# Mutants of a minibinder against an archaeal tRNA-intron lyase

Target, tRNA-intron lyase from Archaea: MIGRIENGEIKIEGDMDELVEKGYGIKEGNYLKLKNYEALYLLFNGKIEIFDDKGNKIEKIEDFISKFLKEDPLLMIKYLIYRDIRSKGYVIREGYRFGNDFRVYERGKYDKKPAKYIIYGIFEGQVFNFGDLTELLRHTQALRKTLILAVVDRRTEVVYYTVSKLMV

Starting binder: MSKDEFEMKLVKDKKGYVYLRLYNLKTNAPLYFPIGQAKSDEEYEEIAKKAKEELKELGIDIDKVDLDEEEQ

Backbone model:
């Protein structure tokens, strides 16, 4: 399956039905537009090949990372969370508000039920105080979703914290 | 994800900084959310009361206040 970078956007051309069914990207007419961490995941799994804006195939995944990390400093943190959740069999998509949050569906329920969880990524050393937490809790409670905090340490391990038992 | 693997408490360090501590019981990993700094016991009581009230409005009832000194 072939992707192309156009104007900083990553677009899948051709038969995209499997990717759409599995909750990858946003369909725009005849193209599927991928987030940078979605494309990176599909590259690492050998599901897609990507051509740059000059028409050259990106042979090394490190070159893809270098290009998009400059544009999105949070790429690797978001990718690590995305990869980990996908490896557990969940559909995970872009969240609602902050660019570093995700909505996560129950296993087997994508396209059948709304997302059940909001995952909010925190990297080690990020400033995140009580007020930030309560604002996030208010947002997720208004959406009737379970908040999960994902802390990415410097060894690229992800530790999850949920507040579901304490909220209702 | 398990519901009974987390603990939430208010804690204060030796410098008077107040935190909400969220503790993952499976990994023994604490996560701290700074709330403020208390320069007196009266200020601590006000900070803690406000934090508990705000959490209670969110459906989180913390009845115990842990006053242990912790290094941060």
């Amino acid at each position: 399956m072939i992707g192309r970078i156009e104007n900083g956007e990553i677009k899948i051309e051709g038969d995209m039905d499997e990717l759409v069914e599995k909750g990858y990207g946003i369909k725009e007419g005849n193209y599927l537009k991928l987030k940078n961490y979605e494309a990176l995941y599909l590259l690492f799994n050998g599901k897609i090949e990507i051509f740059d804006d000059k028409g050259n195939k990106i042979e090394k995944i490190e070159d893809f990372i270098s290009k998009f990390l400059k544009e999105d400093p949070l790429l690797m943190i978001k990718y690590l969370i995305y990869r980990d959740i996908r490896s557990k069999g969940y559909v995970i998509r872009e969240g609602y508000r902050f660019g570093n949050d995700f909505r996560v569906y129950e296993r087997g329920k994508y396209d059948k039920k709304p997302a059940k969880y909001i995952i909010y990524g925190i990297f080690e050393g990020q400033v995140f105080n009580f007020g930030d937490l309560t604002e996030l809790l208010r947002h997720t409670q208004a959406l009737r979703k379970t908040l999960i905090l994902a802390v990415v340490d410097r060894r690229t391990e992800v530790v999850y914290y949920t507040v579901s038992k304490l909220m209702v | 994800m398990s519901k009974d693997e987390f603990e939430m408490k208010l804690v204060k360090d030796k410098k008077g900084y107040v935190y909400l501590r969220l503790y993952n019981l499976k990994t023994n990993a604490p996560l701290y959310f700074p709330i403020g700094q208390a320069k007196s016991d009266e200020e601590y009581e006000e900070i803690a009361k406000k934090a508990k009230e705000e959490l209670k409005e969110l459906g989180i009832d913390i009845d115990k206040v842990d006053l242990d000194e912790e290094e941060q």

All structures and binding outcomes below were computed, and none was measured in an experiment.

1. The first mutant carried P30F, in the binder's third strand. Its predicted affinity was diminished relative to the starting design, which remained the running best. Proline had only grazed target Y161, and the larger aromatic ring did no more. These contacts did not explain the decline.

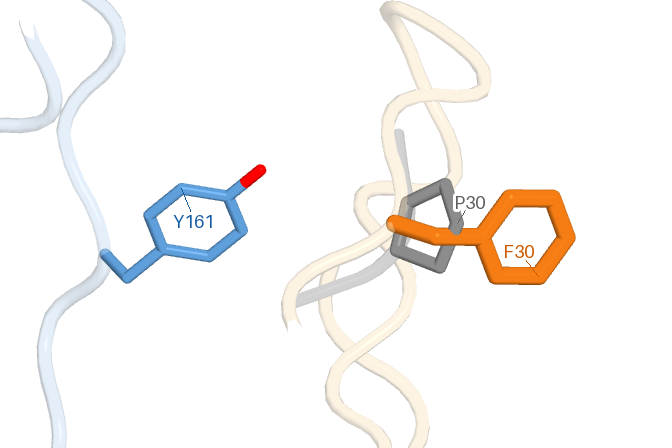
Binder mutation P30F beside target Y161, with the old side chain in gray, the new one in orange and the target in blue. Each close-up shows one of several predicted models, with close polar atoms joined by dashes; only those that persist from model to model count as bonds in the text.

2. Swapped into the running best, F6N, L22F, L55P and I60L greatly impaired predicted binding. Binder F6 had rested on target Y161 and T162, L22 on Y161, L55 on F130 and I60 on L137. The mutant could not be placed reliably and was discarded. Proline may have broken the helix at position 55, but no mutation was isolated.

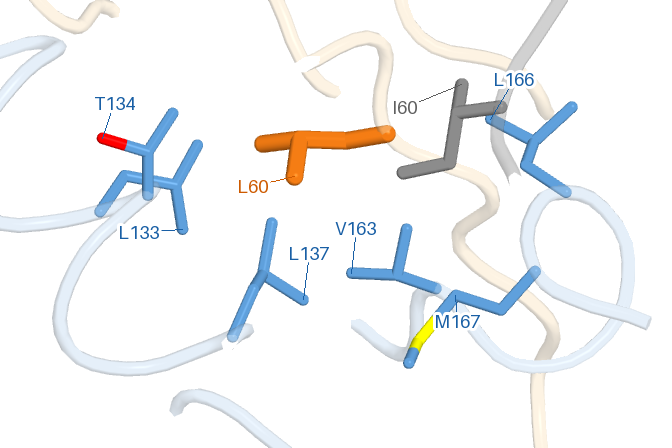
I60L, overlaid on the earlier pose, near target L133, T134, L137 and V163.

3. Under F33I, predicted affinity moved upward. In the third strand, phenylalanine had touched target F128, N129, F130, L133 and L149, whereas isoleucine gave up the two leucines. Binder P30 gained a backbone hydrogen bond to target Y161, while P34 lost its contact with target N129 and E54 its hydrogen bond to target T134. The smaller, β-branched residue may have suited the strand and let it seat more easily. F33I was carried forward.

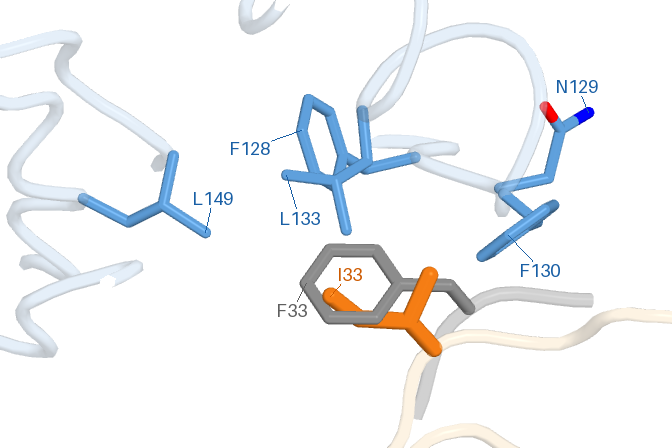
F33I among target F128, N129, F130, L133 and L149.

4. When F6T and Y23K were introduced, predicted binding improved. In the first strand, threonine preserved the contact with target Y161 and replaced packing against T162 with a hydrogen bond to its backbone. Position 23, in the second strand, remained peripheral. Binder A29 gained contact with target V159, and P30 lost its hydrogen bond. The threonine hydroxyl offered a plausible explanation, although the mutations were not separated. Both were kept.

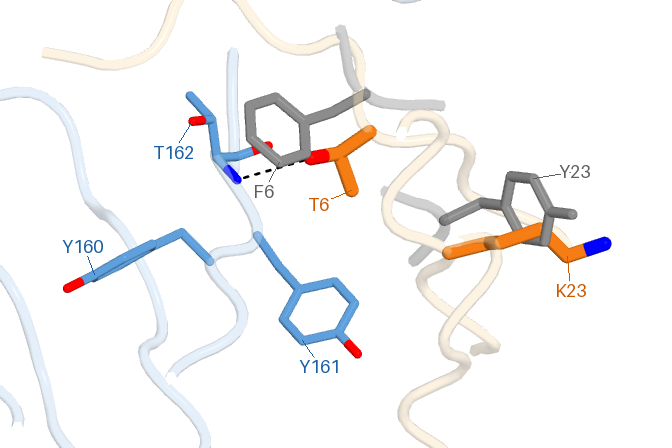
F6T and Y23K near target Y160, Y161 and T162.

5. The effect of K23P, I35L, I60M and I62N was a large reduction in predicted binding. Binder L35 still met target F130, and loop residue M60 kept target L137 but lost S164. Position 23 stayed marginal, and 62 had no stable contact. The pose shifted, taking binder M1 off target Y90, I119 and I148. Proline may have distorted the second strand, among other possible causes. The running best stood.

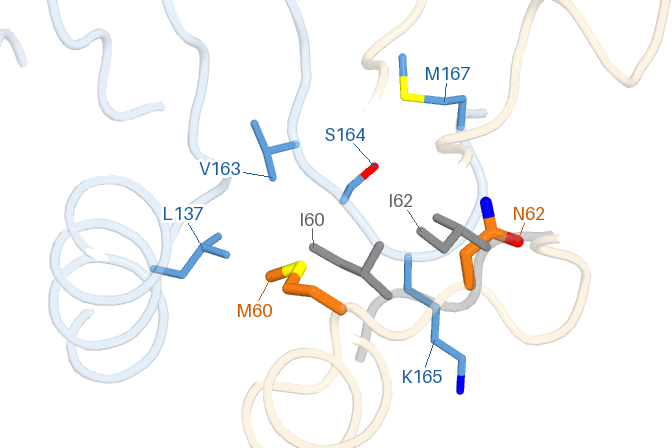
I60M and I62N near target L137, V163 and S164.

6. Against the target, M1G, S2I, K23L and A29N made for a better predicted binder. Binder M1 had lain against target I85, Y90, V104, Y117, I119 and I148. Glycine gave up this patch, but I2, unlike the serine before it, packed against target Y90, I148 and Y160. Binder K3 reached target Y117 and P30 regained its hydrogen bond, while positions 23 and 29 kept their contacts. The hydrophobic anchor appeared to have moved along by one residue, though its contribution was not isolated. This mutant became the running best.

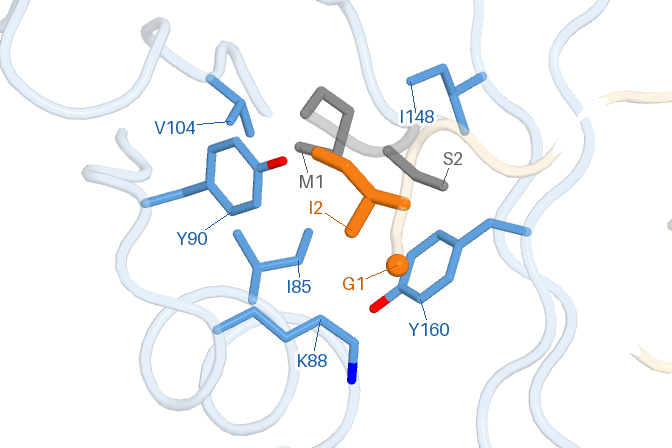
M1G and S2I, with the old binder overlaid on the new pose, near target Y90, I148 and Y160.

7. With N24M, P30I, E54Y and L55V, predicted affinity was greatly diminished, and the mutant was dropped. Binder N24 had hydrogen-bonded to the backbone of target Y160, and P30 to Y161. On the helix, E54 had formed a salt bridge with target R138, and L55 had touched F130. No dependable pose emerged. Methionine and tyrosine could not have reproduced the amide and carboxylate chemistry they replaced, which may have contributed.

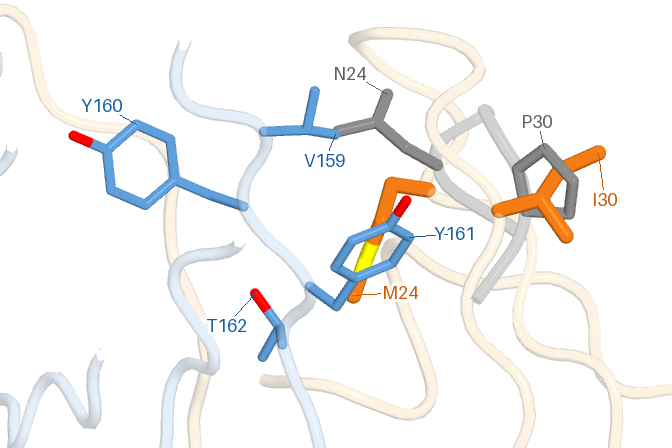
N24M and P30I, overlaid on the earlier pose, along target V159, Y160, Y161 and T162.

8. Swapped into the running best, the reversion N29A left predicted binding essentially unaltered. Both residues touched target V159 and bonded to Y161 through the binder's backbone, so the amide seemed unnecessary. Binder P30 lost its hydrogen bond without evident cost. This suggested that the gain in mutant 6 had come from its other mutations. N29 was retained.

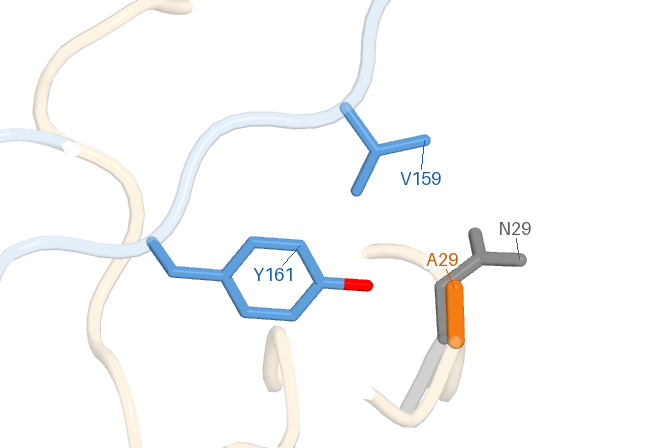
N29A beside target V159 and Y161.

9. Under L58F, predicted affinity hardly moved. On the binder's helix, leucine had packed against target T134, L137 and R138, with a backbone hydrogen bond to Q141. Phenylalanine packed against all of these, but that bond disappeared, as did the salt bridge from binder E54 to target R138. The added packing may have offset the polar losses. L58 stayed.

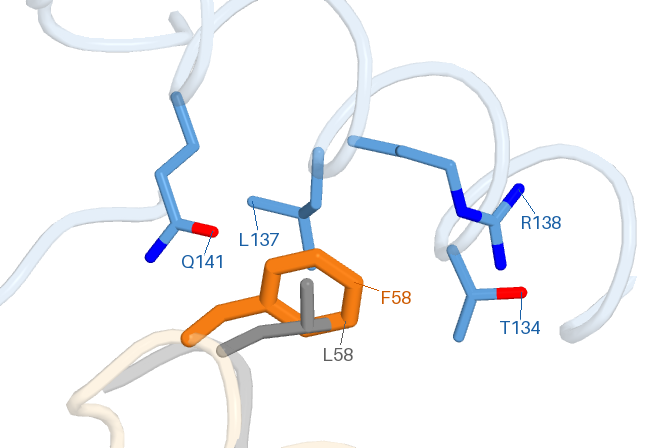
L58F against target T134, L137, R138 and Q141.

10. When I2T, L23K, N29P and L58M were introduced, predicted binding weakened sharply. Binder T2 lost the contacts with target Y90, I148 and Y160, and P29 lost target V159. M58 reproduced the leucine's contacts, while K23 had no lasting partner. The pose moved, pulling binder K3 from target Y117 and N24 from target V159 and Y161. Loss of the N-terminal anchor and proline in a strand were both plausible causes. Nothing was kept.

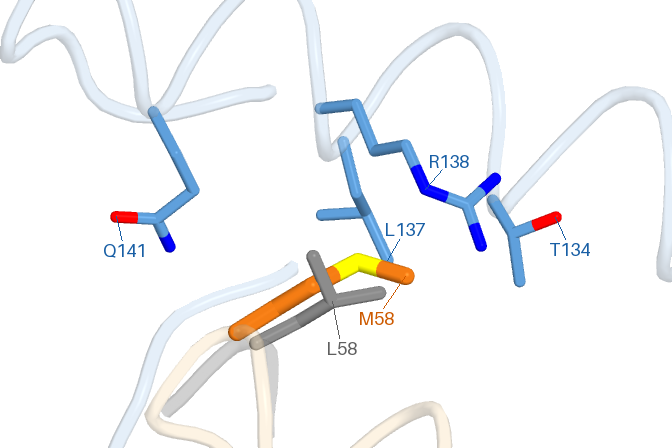
L58M against target T134, L137, R138 and Q141.

11. The effect of G1L, A51Q, E54L and L58W on predicted binding was a steep decline. Binder L1 reached target Y90 and Q51 still met F130. However, L54 lost target T134 and the R138 salt bridge, and W58 lost R138 and Q141. In the altered pose, binder I2 left target Y160 and T6 no longer packed against T162. The helix face may have become too bulky and nonpolar for its partners. The mutant was set aside.

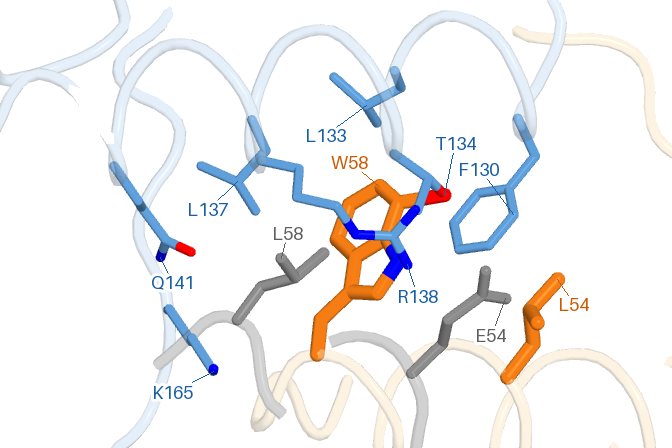
L58W and E54L near target F130, T134, L137, R138 and Q141.

12. Against the target, L20K and N29F made for a far worse predicted binder, which was not adopted. In the second strand, L20 had lightly contacted target F130 and L133, while N29 had adjoined target V159 and Y161. The mutant's placement was too uncertain to interpret. A charge in nonpolar surroundings or crowding by the new ring could have been responsible.

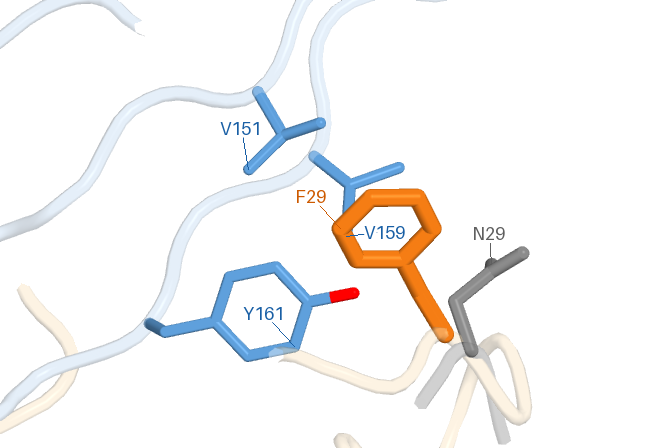
N29F, overlaid on the earlier pose, near target V151, V159 and Y161.

13. With L20K and L22Y, predicted affinity was again greatly diminished, and the running best stood. Binder L22 had packed against target Y161, but the mutant yielded no reliable complex. Sharing L20K with mutant 12 made the lysine a suspect, perhaps because it disturbed the binder's core. It was never tested alone, however, and an aromatic residue at 22 had also featured in mutant 2.

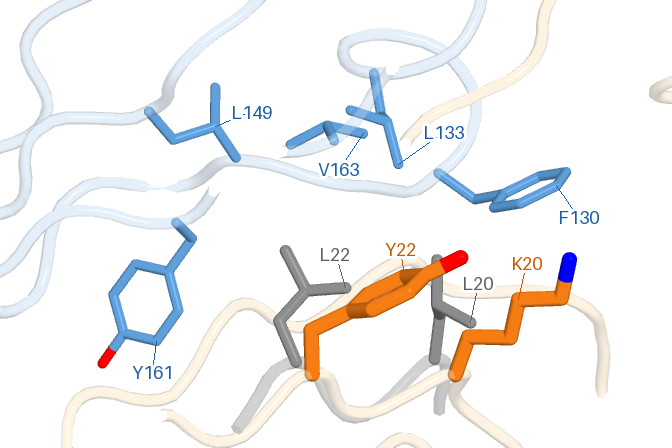
L22Y and L20K, overlaid on the earlier pose, near target F130, L133, L149 and Y161.

14. Swapped into the running best, T6K impaired predicted binding. Lysine still touched target T162 but lost the hydrogen bond to its backbone and the packing against Y161. Binder P30 and L58 also lost backbone hydrogen bonds, despite new contacts from I2 to target T162 and from P34 to target N129. This single mutation supported the inference that a short hydroxyl side chain suited the site. T6 was retained.

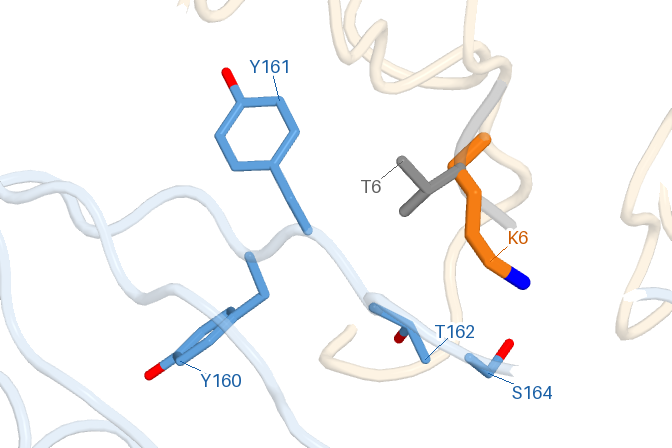
T6K near target Y160, Y161, T162 and S164.

15. Under G1A, L22A, P30D and L55I, predicted affinity moved far downward. Binder G1 had been marginal, whereas L22 and P30 had engaged target Y161 and L55 had met target F130. No trustworthy pose was available to identify the cause. Alanine may have left a cavity at 22, and β-branched isoleucine may have suited the helix poorly. None was carried forward.

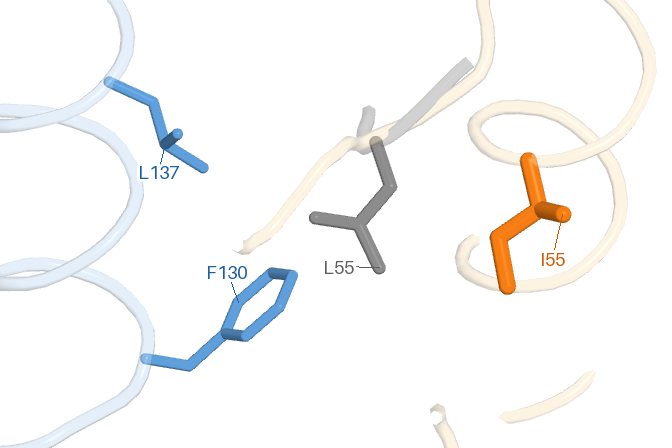
L55I, overlaid on the earlier pose, near target F130 and L137.

16. When L22V was introduced, predicted binding stayed about the same. Valine preserved the packing against target Y161, and the only loss was the backbone hydrogen bond of binder P30. A somewhat smaller aliphatic residue thus appeared sufficient in this strand position. The running best kept L22.

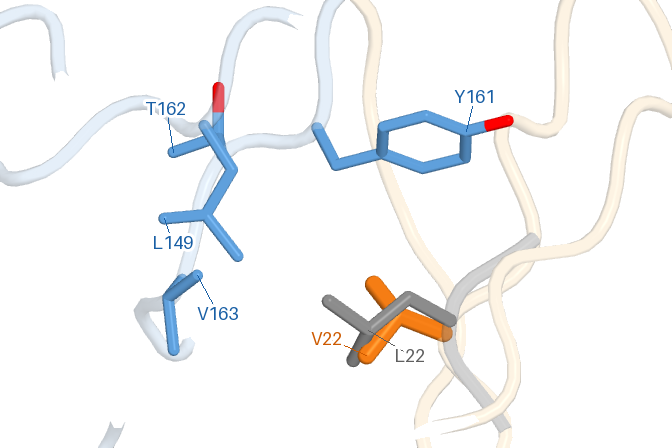
L22V near target L149, Y161, T162 and V163.

17. The effect of L31M was predicted binding comparable to that of the running best. From the third strand, leucine had contacted target V151 and Y161, and the longer methionine also reached L149. The extra contact brought no clear benefit, possibly because a more flexible side chain had to be immobilized. L31 stayed.

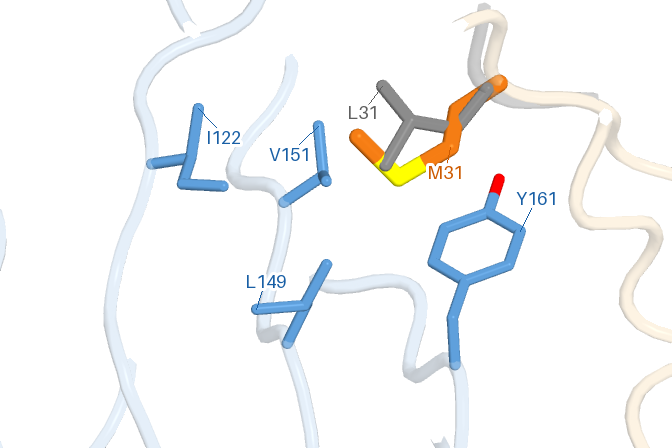
L31M among target I122, L149, V151 and Y161.

18. Against the target, G1M, T6F, N24L and P30K made for a worse predicted binder. Binder F6 and L24 lost the hydrogen bonds to the backbone of target T162 and Y160, respectively, along with some packing, and N29 lost its bond to target Y161. K30 kept its backbone bond, M1 only brushed the target, and I2 replaced K3 against target Y117. The decline was consistent with a need for polar partners along this target strand, though no mutation was isolated. The mutant was discarded.

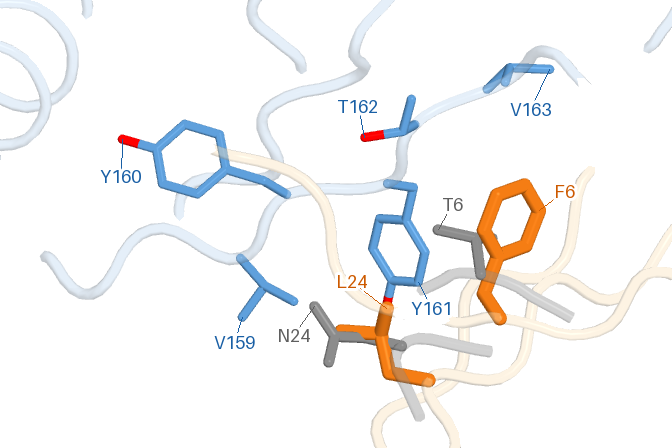
N24L and T6F along target V159, Y160, Y161, T162 and V163.

19. With I35A and L55T, predicted affinity was diminished. Both new residues, in the third strand and helix respectively, still touched target F130. Binder I33 lost its contact with that ring, while P34 gained target N129. The smaller, less hydrophobic side chains probably enclosed F130 less well. Neither was kept.

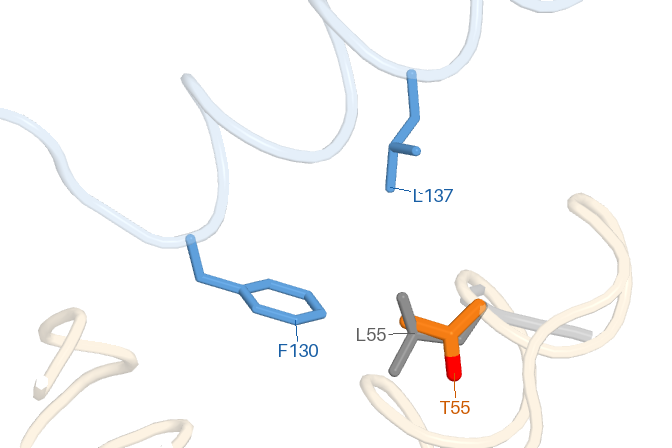
L55T near target F130 and L137.

The overall best was mutant 6, whose predicted binding was far better than at the start and whose interface was modelled with confidence. It carried M1G, S2I, F6T, Y23L, A29N and F33I.

Final binder: GIKDETEMKLVKDKKGYVYLRLLNLKTNNPLYIPIGQAKSDEEYEEIAKKAKEELKELGIDIDKVDLDEEEQ

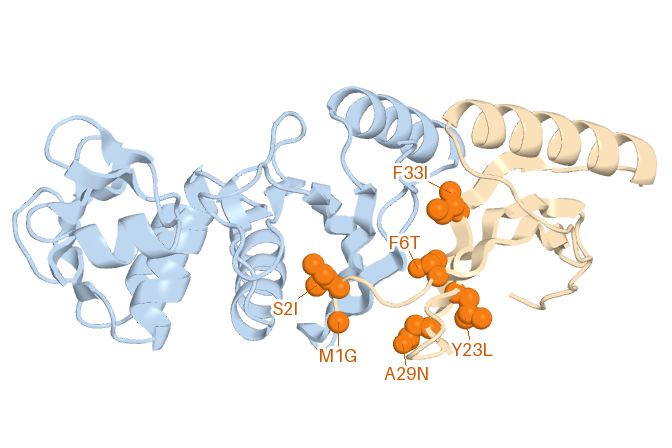
The final complex, with the target in pale blue, the binder in pale orange and side chains differing from the start as orange spheres.

The predictions favored mixed polar and nonpolar contact along target V159 to T162. Binder T6 and N24 supplied short polar side chains that hydrogen-bonded to the target backbone, while medium-sized hydrophobic residues at 22 (leucine or valine) and 31 (leucine or methionine) packed against target Y161. Position 29 accepted alanine or asparagine. At the N-terminus, the favored design placed binder I2 against target Y90, I148 and Y160.

Around target F130, the predictions favored aliphatic packing, with isoleucine over phenylalanine at binder position 33, supported by I35, A51 and L55. Farther along, leucine or phenylalanine at 58 covered target T134, L137 and R138, and I60 met L137. Binder E54 paired with target R138, although that salt bridge was lost in one mutant without a net predicted penalty.

The clearest substitutions to avoid were lysine at binder position 6 and phenylalanine at 30, each unfavorable alone. Lysine at 20, aromatic residues at 22, removal of the amide at 24, replacement of L55 and new prolines in strands or the helix were also disfavored, but only in combination with other mutations. Extra contacts alone did not ensure better predicted binding.